# Nanobody variants against UPF0102 protein IAB91_04435

The target is UPF0102 protein IAB91_04435, from Bacteroidales.

Target sequence: MDGKAKKKTGKEGEDEACRFLIDKGHTILERNWRSGHLEIDIISMDMDGIHFVEVKTRRPPMQGNPEESVTAGKQRRIAAAAARYLATRQGRAIGDMECMFDIISIIITGDGDKTVRYYPAAYYPVFV

Starting nanobody, numbered sequentially along the chain: EVQVVESGGGLVQPGGSLRLSCAASGFTSDVIIYMIGWYRQAPGNQHERVAIIDDKGRTNYPDSVKGRFTISRDNAKNTGYLQMNSLKSEDTAVYYCAAFVSSLGGSVYWGQGTQVTVSS

Backbone model:
């Protein structure tokens, strides 16, 4: 039961993130893209380039609100995943554009209201 | 059913011109084609971006074609065009159209390709 509730919350947040990005003029290229054990929540594209998007979804009650950040270790994993995507047939075709690493934070209340915060180009993965 | 169909390819001499068309059809009326892109692939090479245009008419070109190729679109017809001028032998390739649509599930629709050959 708890696993199904968390899966529904994650999917609901991801759906809302995709709607938000579409409204901002993005094309959704991939959702839950996986290569081995690496995963990217959303890959999207606009005229500025390709966005590798991490979606953070939360539901009250919450004790404190951690800052919207991605650990250095996770940044390296997302960068590795992005490199693998860019090496695919479609990624090589469309991928000679700027690459950005974004964060979307979504808070879903019990009445279904959603608060969306978008952090475009939130980090630049460090390779050292 | 969704279809993307290229036309206008052919054989042309160096310095010549061709106009490619990309007709996108089979979408429901609530679907917006946000971007139309032209890509090309020569034998043994990977795809190369040639031009993209968004629904507001903004364009993006690589340096290899800038000033020679012009992308345009007719939103009412869901059709994109690529005017290719001052063609060179290195422009010889199969040209593919891609339609980038507004969809929660993510969709890029590729055409079958049209051959452009620049040869004396």
């Amino acid at each position: 039961m708890d696993g199904k509730a968390k899966k529904k919350t994650g999917k609901e947040g991801e759906d809302e993130a995709c709607r938000f990005l579409i409204d901002k003029g993005h094309t959704i290229l991939e959702r839950n893209w996986r290569s081995g054990h690496l995963e990217i929540d959303i890959i999207s594209m606009d005229m500025d380039g390709i966005h590798f998007v991490e979606v953070k979804t939360r539901r009250p009650p919450m004790q404190g609100n951690p800052e919207e950040s991605v650990t250095a270790g996770k940044q390296r994993r997302i960068a590795a995943a992005a490199a693998r995507y860019l090496a695919t047939r479609q990624g090589r075709a469309i991928g000679d554009m700027e690459c950005m690493f974004d964060i979307i934070s979504i808070i879903i209340t019990g009445d279904g209201d959603k608060t969306v915060r978008y952090y475009p180009a939130a980090y630049y993965p460090v390779f050292v | 059913e969704v279809q993307v169909v290229e036309s206008g390819g052919g054989l042309v001499q160096p310095g010549g011109s061709l106009r490619l068309s990309c007709a996108a059809s089979g979408f429901t009326s609530d679907v917006i084609i946000y971007m139309i892109g032209w890509y090309r692939q020569a034998p043994g090479n990977q795809h190369e971006r040639v031009a993209i245009i968004d629904d507001k008419g903004r364009t993006n070109y690589p340096d290899s074609v800038k000033g020679r190729f012009t992308i345009s679109r007719d939103n009412a017809k869901n059709t994109g065009y690529l005017q290719m001028n001052s063609l060179k032998s290195e422009d010889t390739a199969v040209y593919y159209c891609a339609a980038f649509v507004s969809s929660l599930g993510g969709s890029v629709y590729w055409g079958q390709g049209t051959q452009v050959t620049v040869s004396s």

All structures and binding effects described here are computed predictions, with no experimental measurement behind them.

## CDR2 and CDR3 at target Met47 and the helix carrying Ile22

The first mutant carries N60H in CDR2, where binder Asn60 grazes target Met47 and Met97. It is predicted to bind far worse than the starting design, which remains the incumbent. No reliable bound arrangement emerges for it. The rigid histidine ring may fit poorly where a smaller amide sits beside the two methionines.

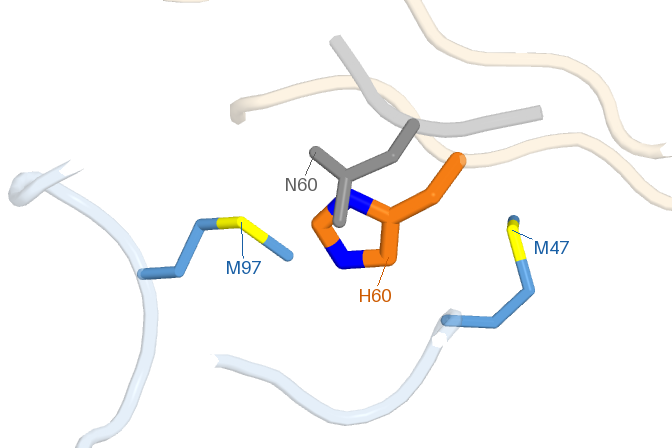
The N60H swap, with the old side chain in gray, the new one in orange, and target Met47 and Met97 in blue. Here and below, any dashes link polar atoms that lie close in one sampled model; some don't hold up in repeat predictions, and the text doesn't count them.

L104Y changes a CDR3 leucine that rests against target Cys18 and Arg19 and hydrogen-bonds through its backbone to target Arg31. The predicted effect is strongly negative. The mutant cannot be placed on the target with confidence. Plausibly this helix surface suits a compact aliphatic side chain and cannot accommodate a long aromatic one with a polar tip.

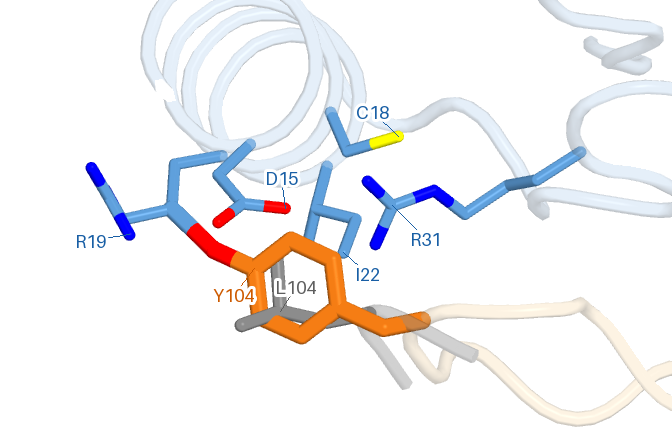
L104Y beside target Asp15, Cys18, Arg19, Ile22 and Arg31.

In CDR2, R58M replaces an arginine that lies against target Met47. This mutant comes out far behind in the prediction, and its position on the target is uncertain. Methionine keeps a long, flexible chain, so the loss suggests that arginine's charged, hydrogen-bonding end matters, although the Met47 contact does not show how.

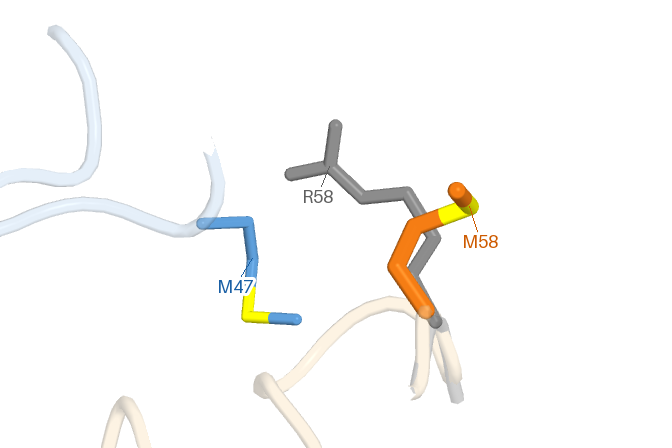
R58M near target Met47, with the mutant laid onto the incumbent's pose.

R58I puts a branched hydrocarbon in place of the same arginine beside target Met47. The swap is predicted to be very damaging. Again there is no dependable complex to inspect. With two nonpolar replacements faring alike, hydrophobicity alone seems a poor substitute for arginine, even next to a methionine.

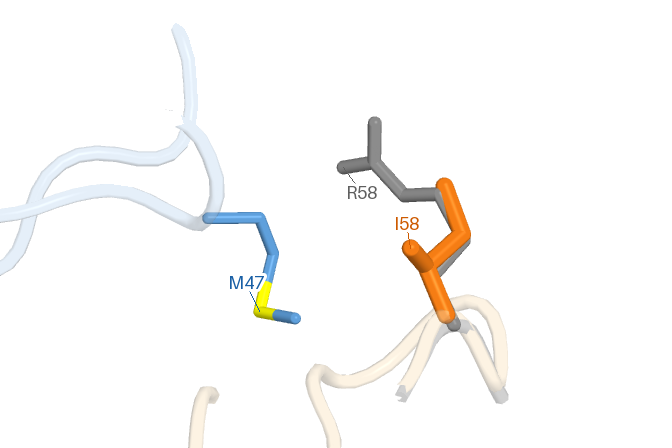
R58I superimposed on the incumbent's pose, next to target Met47.

Binder Ser102, in CDR3, only brushes target Ile22, and S102Y gives it a phenol ring. The mutant is predicted to bind much worse. Its binding mode is unresolved, but crowding is a reasonable guess: a light contact need not mean there is empty space to fill.

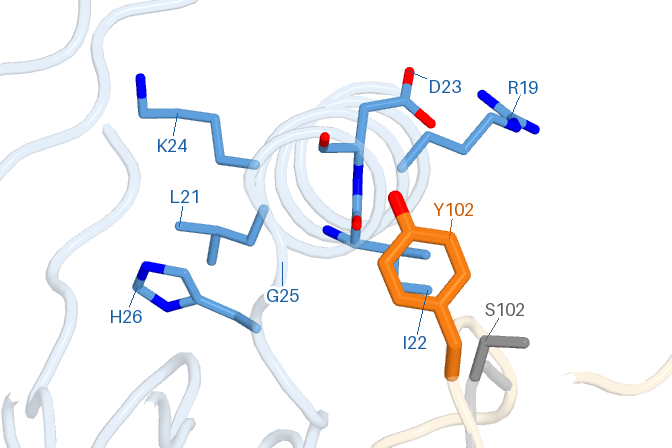
S102Y laid onto the incumbent's pose, with target Arg19 and the stretch from Leu21 to His26.

## CDR1 and CDR3 along the target's strands and nearby residues

M35L alters a CDR1 methionine that nestles against target Met45, Asp46 and Met47. It is predicted to be highly harmful, and no trustworthy pose results. Leucine is similarly hydrophobic but shorter and branched, so the patch probably depends on methionine's reach and flexibility.

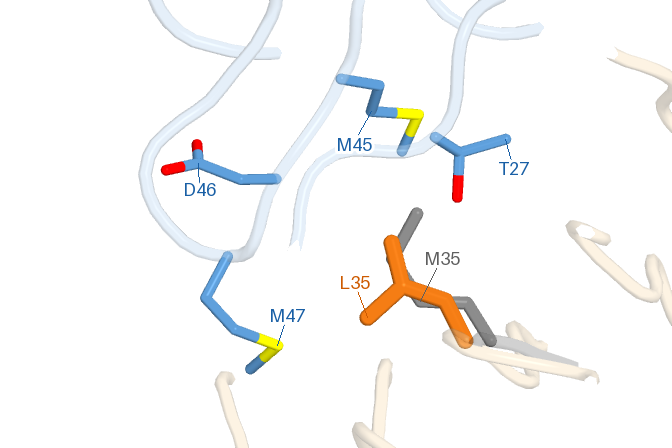
M35L among target Thr27, Met45, Asp46 and Met47.

G106D adds an acidic side chain to a CDR3 glycine in slight contact with target Ile28. The mutant comes out behind the incumbent in the prediction. Asp106 finds no steady partner, binder Phe100 loses its packing against target Leu29, and binder Leu104 loses its backbone hydrogen bond to target Arg31. Glycine allows backbone angles that other residues resist, so the swap may distort the loop and pull its neighbors out of place.

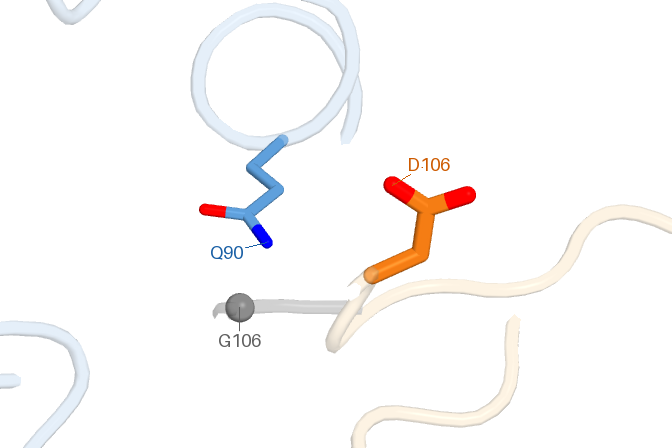
G106D and target Gln90, with the incumbent laid onto the mutant's pose.

S102F returns to the binder serine at the edge of target Ile22, this time with a ring that has no hydroxyl. The predicted effect is heavily negative, and the complex is too uncertain to assign contacts. Since phenylalanine and tyrosine fare alike, their shared bulk is a likelier cause than tyrosine's polar tip.

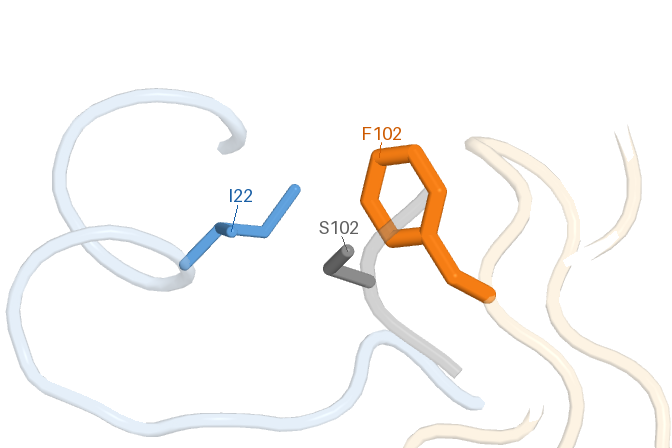
S102F next to target Ile22.

M35A trims the binder methionine that spans target Met45, Asp46 and Met47 down to a methyl group. This mutant is predicted to bind far worse. It has no well-defined placement, and alanine presumably leaves much of the patch uncovered. Together with M35L, this points to a need for a long, adaptable nonpolar chain.

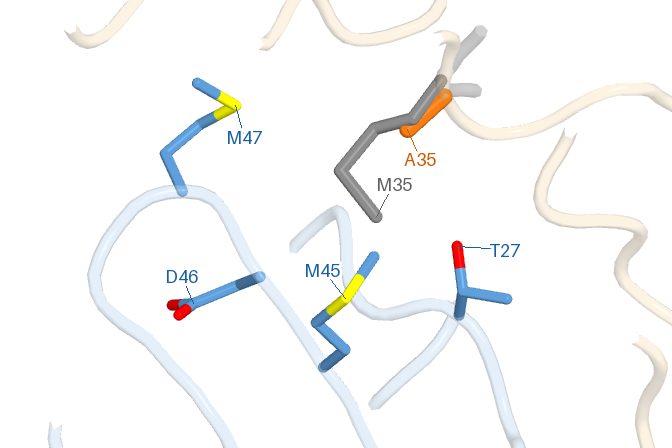
M35A with target Thr27, Met45, Asp46 and Met47.

## CDR2 and CDR3 around target Met47, Ile22 and Arg31

Binder Ile52, in CDR2, sits against target Met47 and Met97, and I52Y makes it aromatic. The swap is predicted to be harmful, though less severely than those at position 35. The new contacts cannot be read with confidence. Tyrosine may be too long or too polar for the space that isoleucine occupies by the methionines.

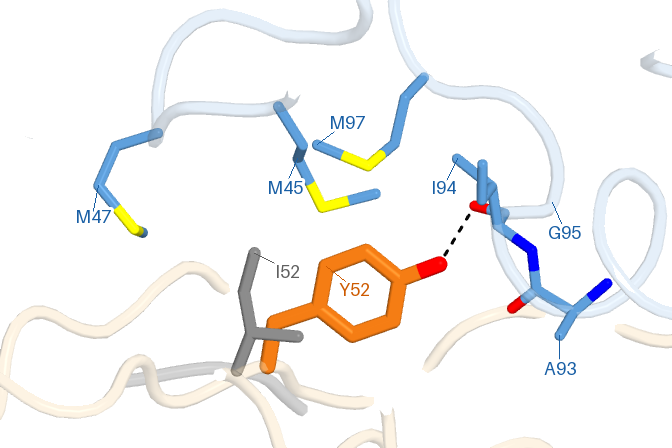
I52Y amid target Met45, Met47, Ala93, Ile94, Gly95 and Met97.

S103D places a carboxylate on a CDR3 residue that lightly touches target Ile22 and Ile28. It comes out far behind in the prediction, so the starting design is still the incumbent. No convincing complex is obtained. One likely cost is stripping water from a charged group beside two hydrocarbon side chains that offer it no compensation.

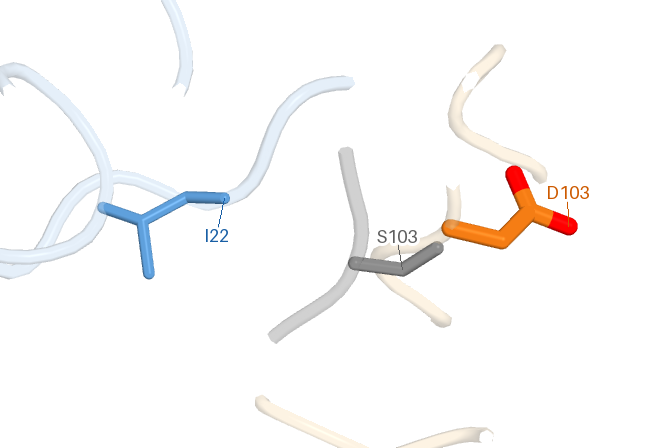
S103D beside target Ile22.

G105Y puts a large aromatic residue in place of a CDR3 glycine that just reaches target Arg31. The mutant is predicted to bind better and becomes the incumbent. Tyr105 now lies against Arg31, while binder Ile52 loses its packing with target Met97. Aromatic rings pair well with arginine's flat, positively charged group and its aliphatic stem, which probably explains the gain.

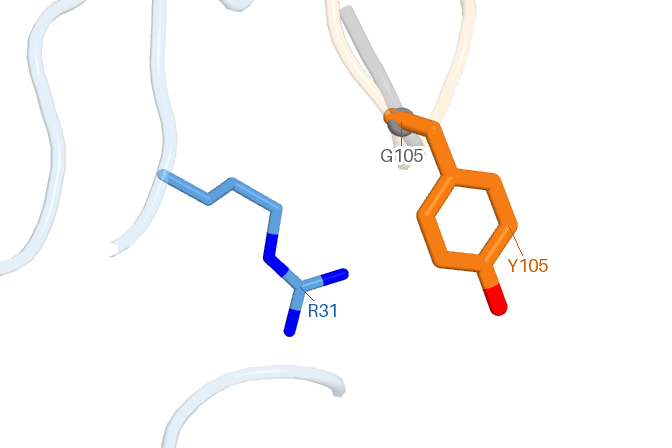
G105Y beside target Arg31.

With Tyr105 in place, S102T adds a methyl group to the binder serine that skims target Ile22. The predicted effect is negative, and serine stays. Thr102 touches Ile22 just as lightly, but binder Tyr34 loses a hydrogen bond to that residue's backbone and binder Leu104 no longer packs against it. Binder Arg49 gains contact with target Met97 and trades its hydrogen bond to the backbone of target Asp96 for one from its own backbone to that residue. Position 102 appears short of room: a methyl seems enough to shift the interface, and rings cost more.

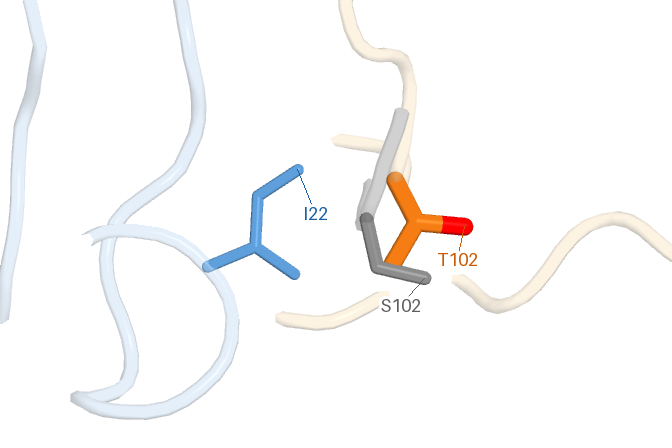
S102T next to target Ile22.

In CDR2, T59W replaces a threonine in marginal contact with target Met47. The swap is predicted to be tolerated, with essentially no change, and is not carried forward. Trp59 makes the same faint contact. The side chain probably points away from the interface, where extra bulk neither clashes nor adds packing.

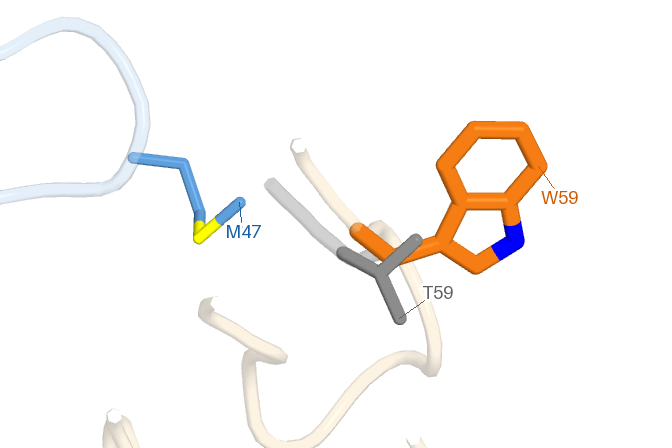
T59W near target Met47.

## CDR3 and CDR1 at target Gly25 to Thr27

V101P introduces proline at a CDR3 valine that only grazes target Thr27. It comes out ahead in the prediction, and the incumbent now carries both G105Y and V101P. Binder Pro101 and Phe100 each gain a backbone hydrogen bond to Thr27, while binder Tyr34 loses its packing against target Ile22. Proline has no amide hydrogen to donate, so its bond would run through its carbonyl. Its ring restricts the backbone and may hold the loop in a shape that suits the target strand.

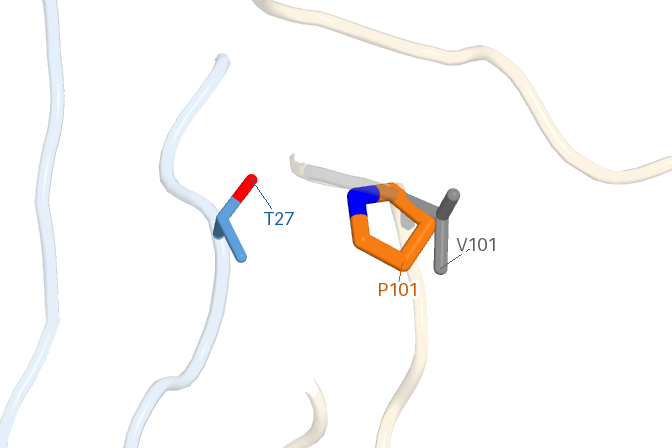
V101P beside target Thr27.

Y34L changes a CDR1 tyrosine that hydrogen-bonds to the backbone of target Ile22 and leans on target Gly25 and His26. The swap is predicted to be advantageous and joins the incumbent. Leu34 keeps only the packing against Gly25, so its contacts do not explain the improvement. Possibly the smaller side chain lets the neighboring loops settle more comfortably.

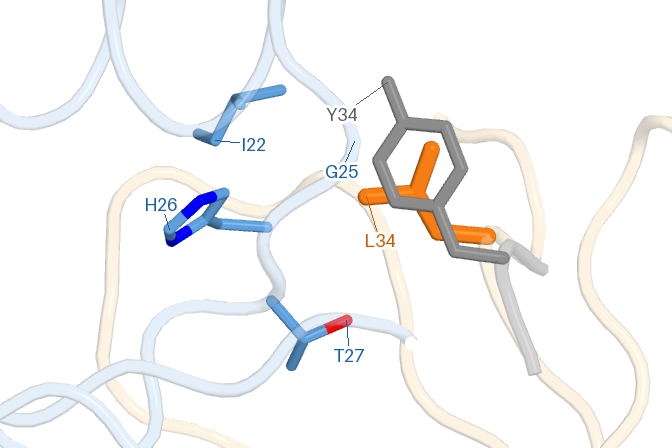
Y34L with target Ile22, Gly25, His26 and Thr27.

## The whole interface

The best design overall combines Y34L, V101P and G105Y. It is predicted to bind far better than the start, and its interface is modelled with confidence.

Final sequence: EVQVVESGGGLVQPGGSLRLSCAASGFTSDVIILMIGWYRQAPGNQHERVAIIDDKGRTNYPDSVKGRFTISRDNAKNTGYLQMNSLKSEDTAVYYCAAFPSSLYGSVYWGQGTQVTVSS

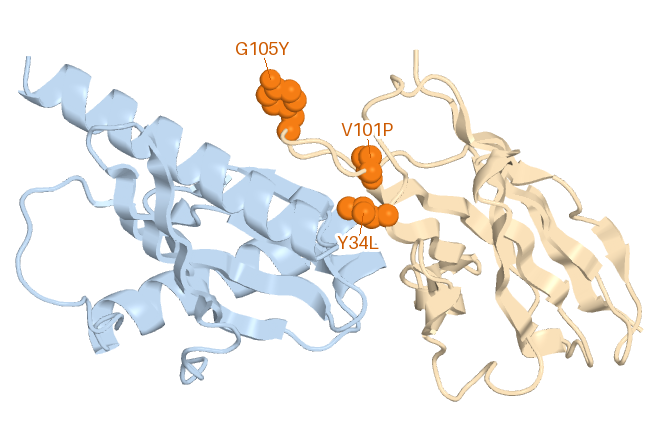
The final complex, with the target in pale blue, the binder in pale orange, and the side chains changed by Y34L, V101P and G105Y as orange spheres.

The predictions favor a binder that covers this target's nonpolar patches with closely fitted side chains and meets its strands with backbone hydrogen bonds. At the methionine-rich patch, they favor a long, flexible binder Met35 over target Met45, Asp46 and Met47, and an aliphatic Ile52 against target Met47 and Met97. Binder Asp54 also contacts Met47, and Arg49 lies against Met97 while bonding to the backbone of target Asp96. Binder Arg58 and Asn60 are preferred to the replacements tried, although neither is a main contact in the final model.

In CDR3, Phe100 covers target Thr27, Leu29, Met45 and Ile94, while the compact Leu104 fits against target Cys18, Arg19 and Ile22. Backbone hydrogen bonds link binder Phe100 and Pro101 to target Thr27, Ser107 to target Ile28, and Leu104 to target Arg31. Binder Tyr39, His47, Val108 and Trp110 together cover the target helix bearing Gln90, Ala93 and Ile94, though no swap tests them.

The predictions also favor leucine over tyrosine at binder position 34, proline at 101 and tyrosine at 105, although the Arg31 packing that Tyr105 makes when introduced is not among the final contacts. They disfavor enlarging Ser102, putting aspartate at 103 or in place of Gly106, placing tyrosine at 52 or 104, shortening Met35, and making Arg58 nonpolar.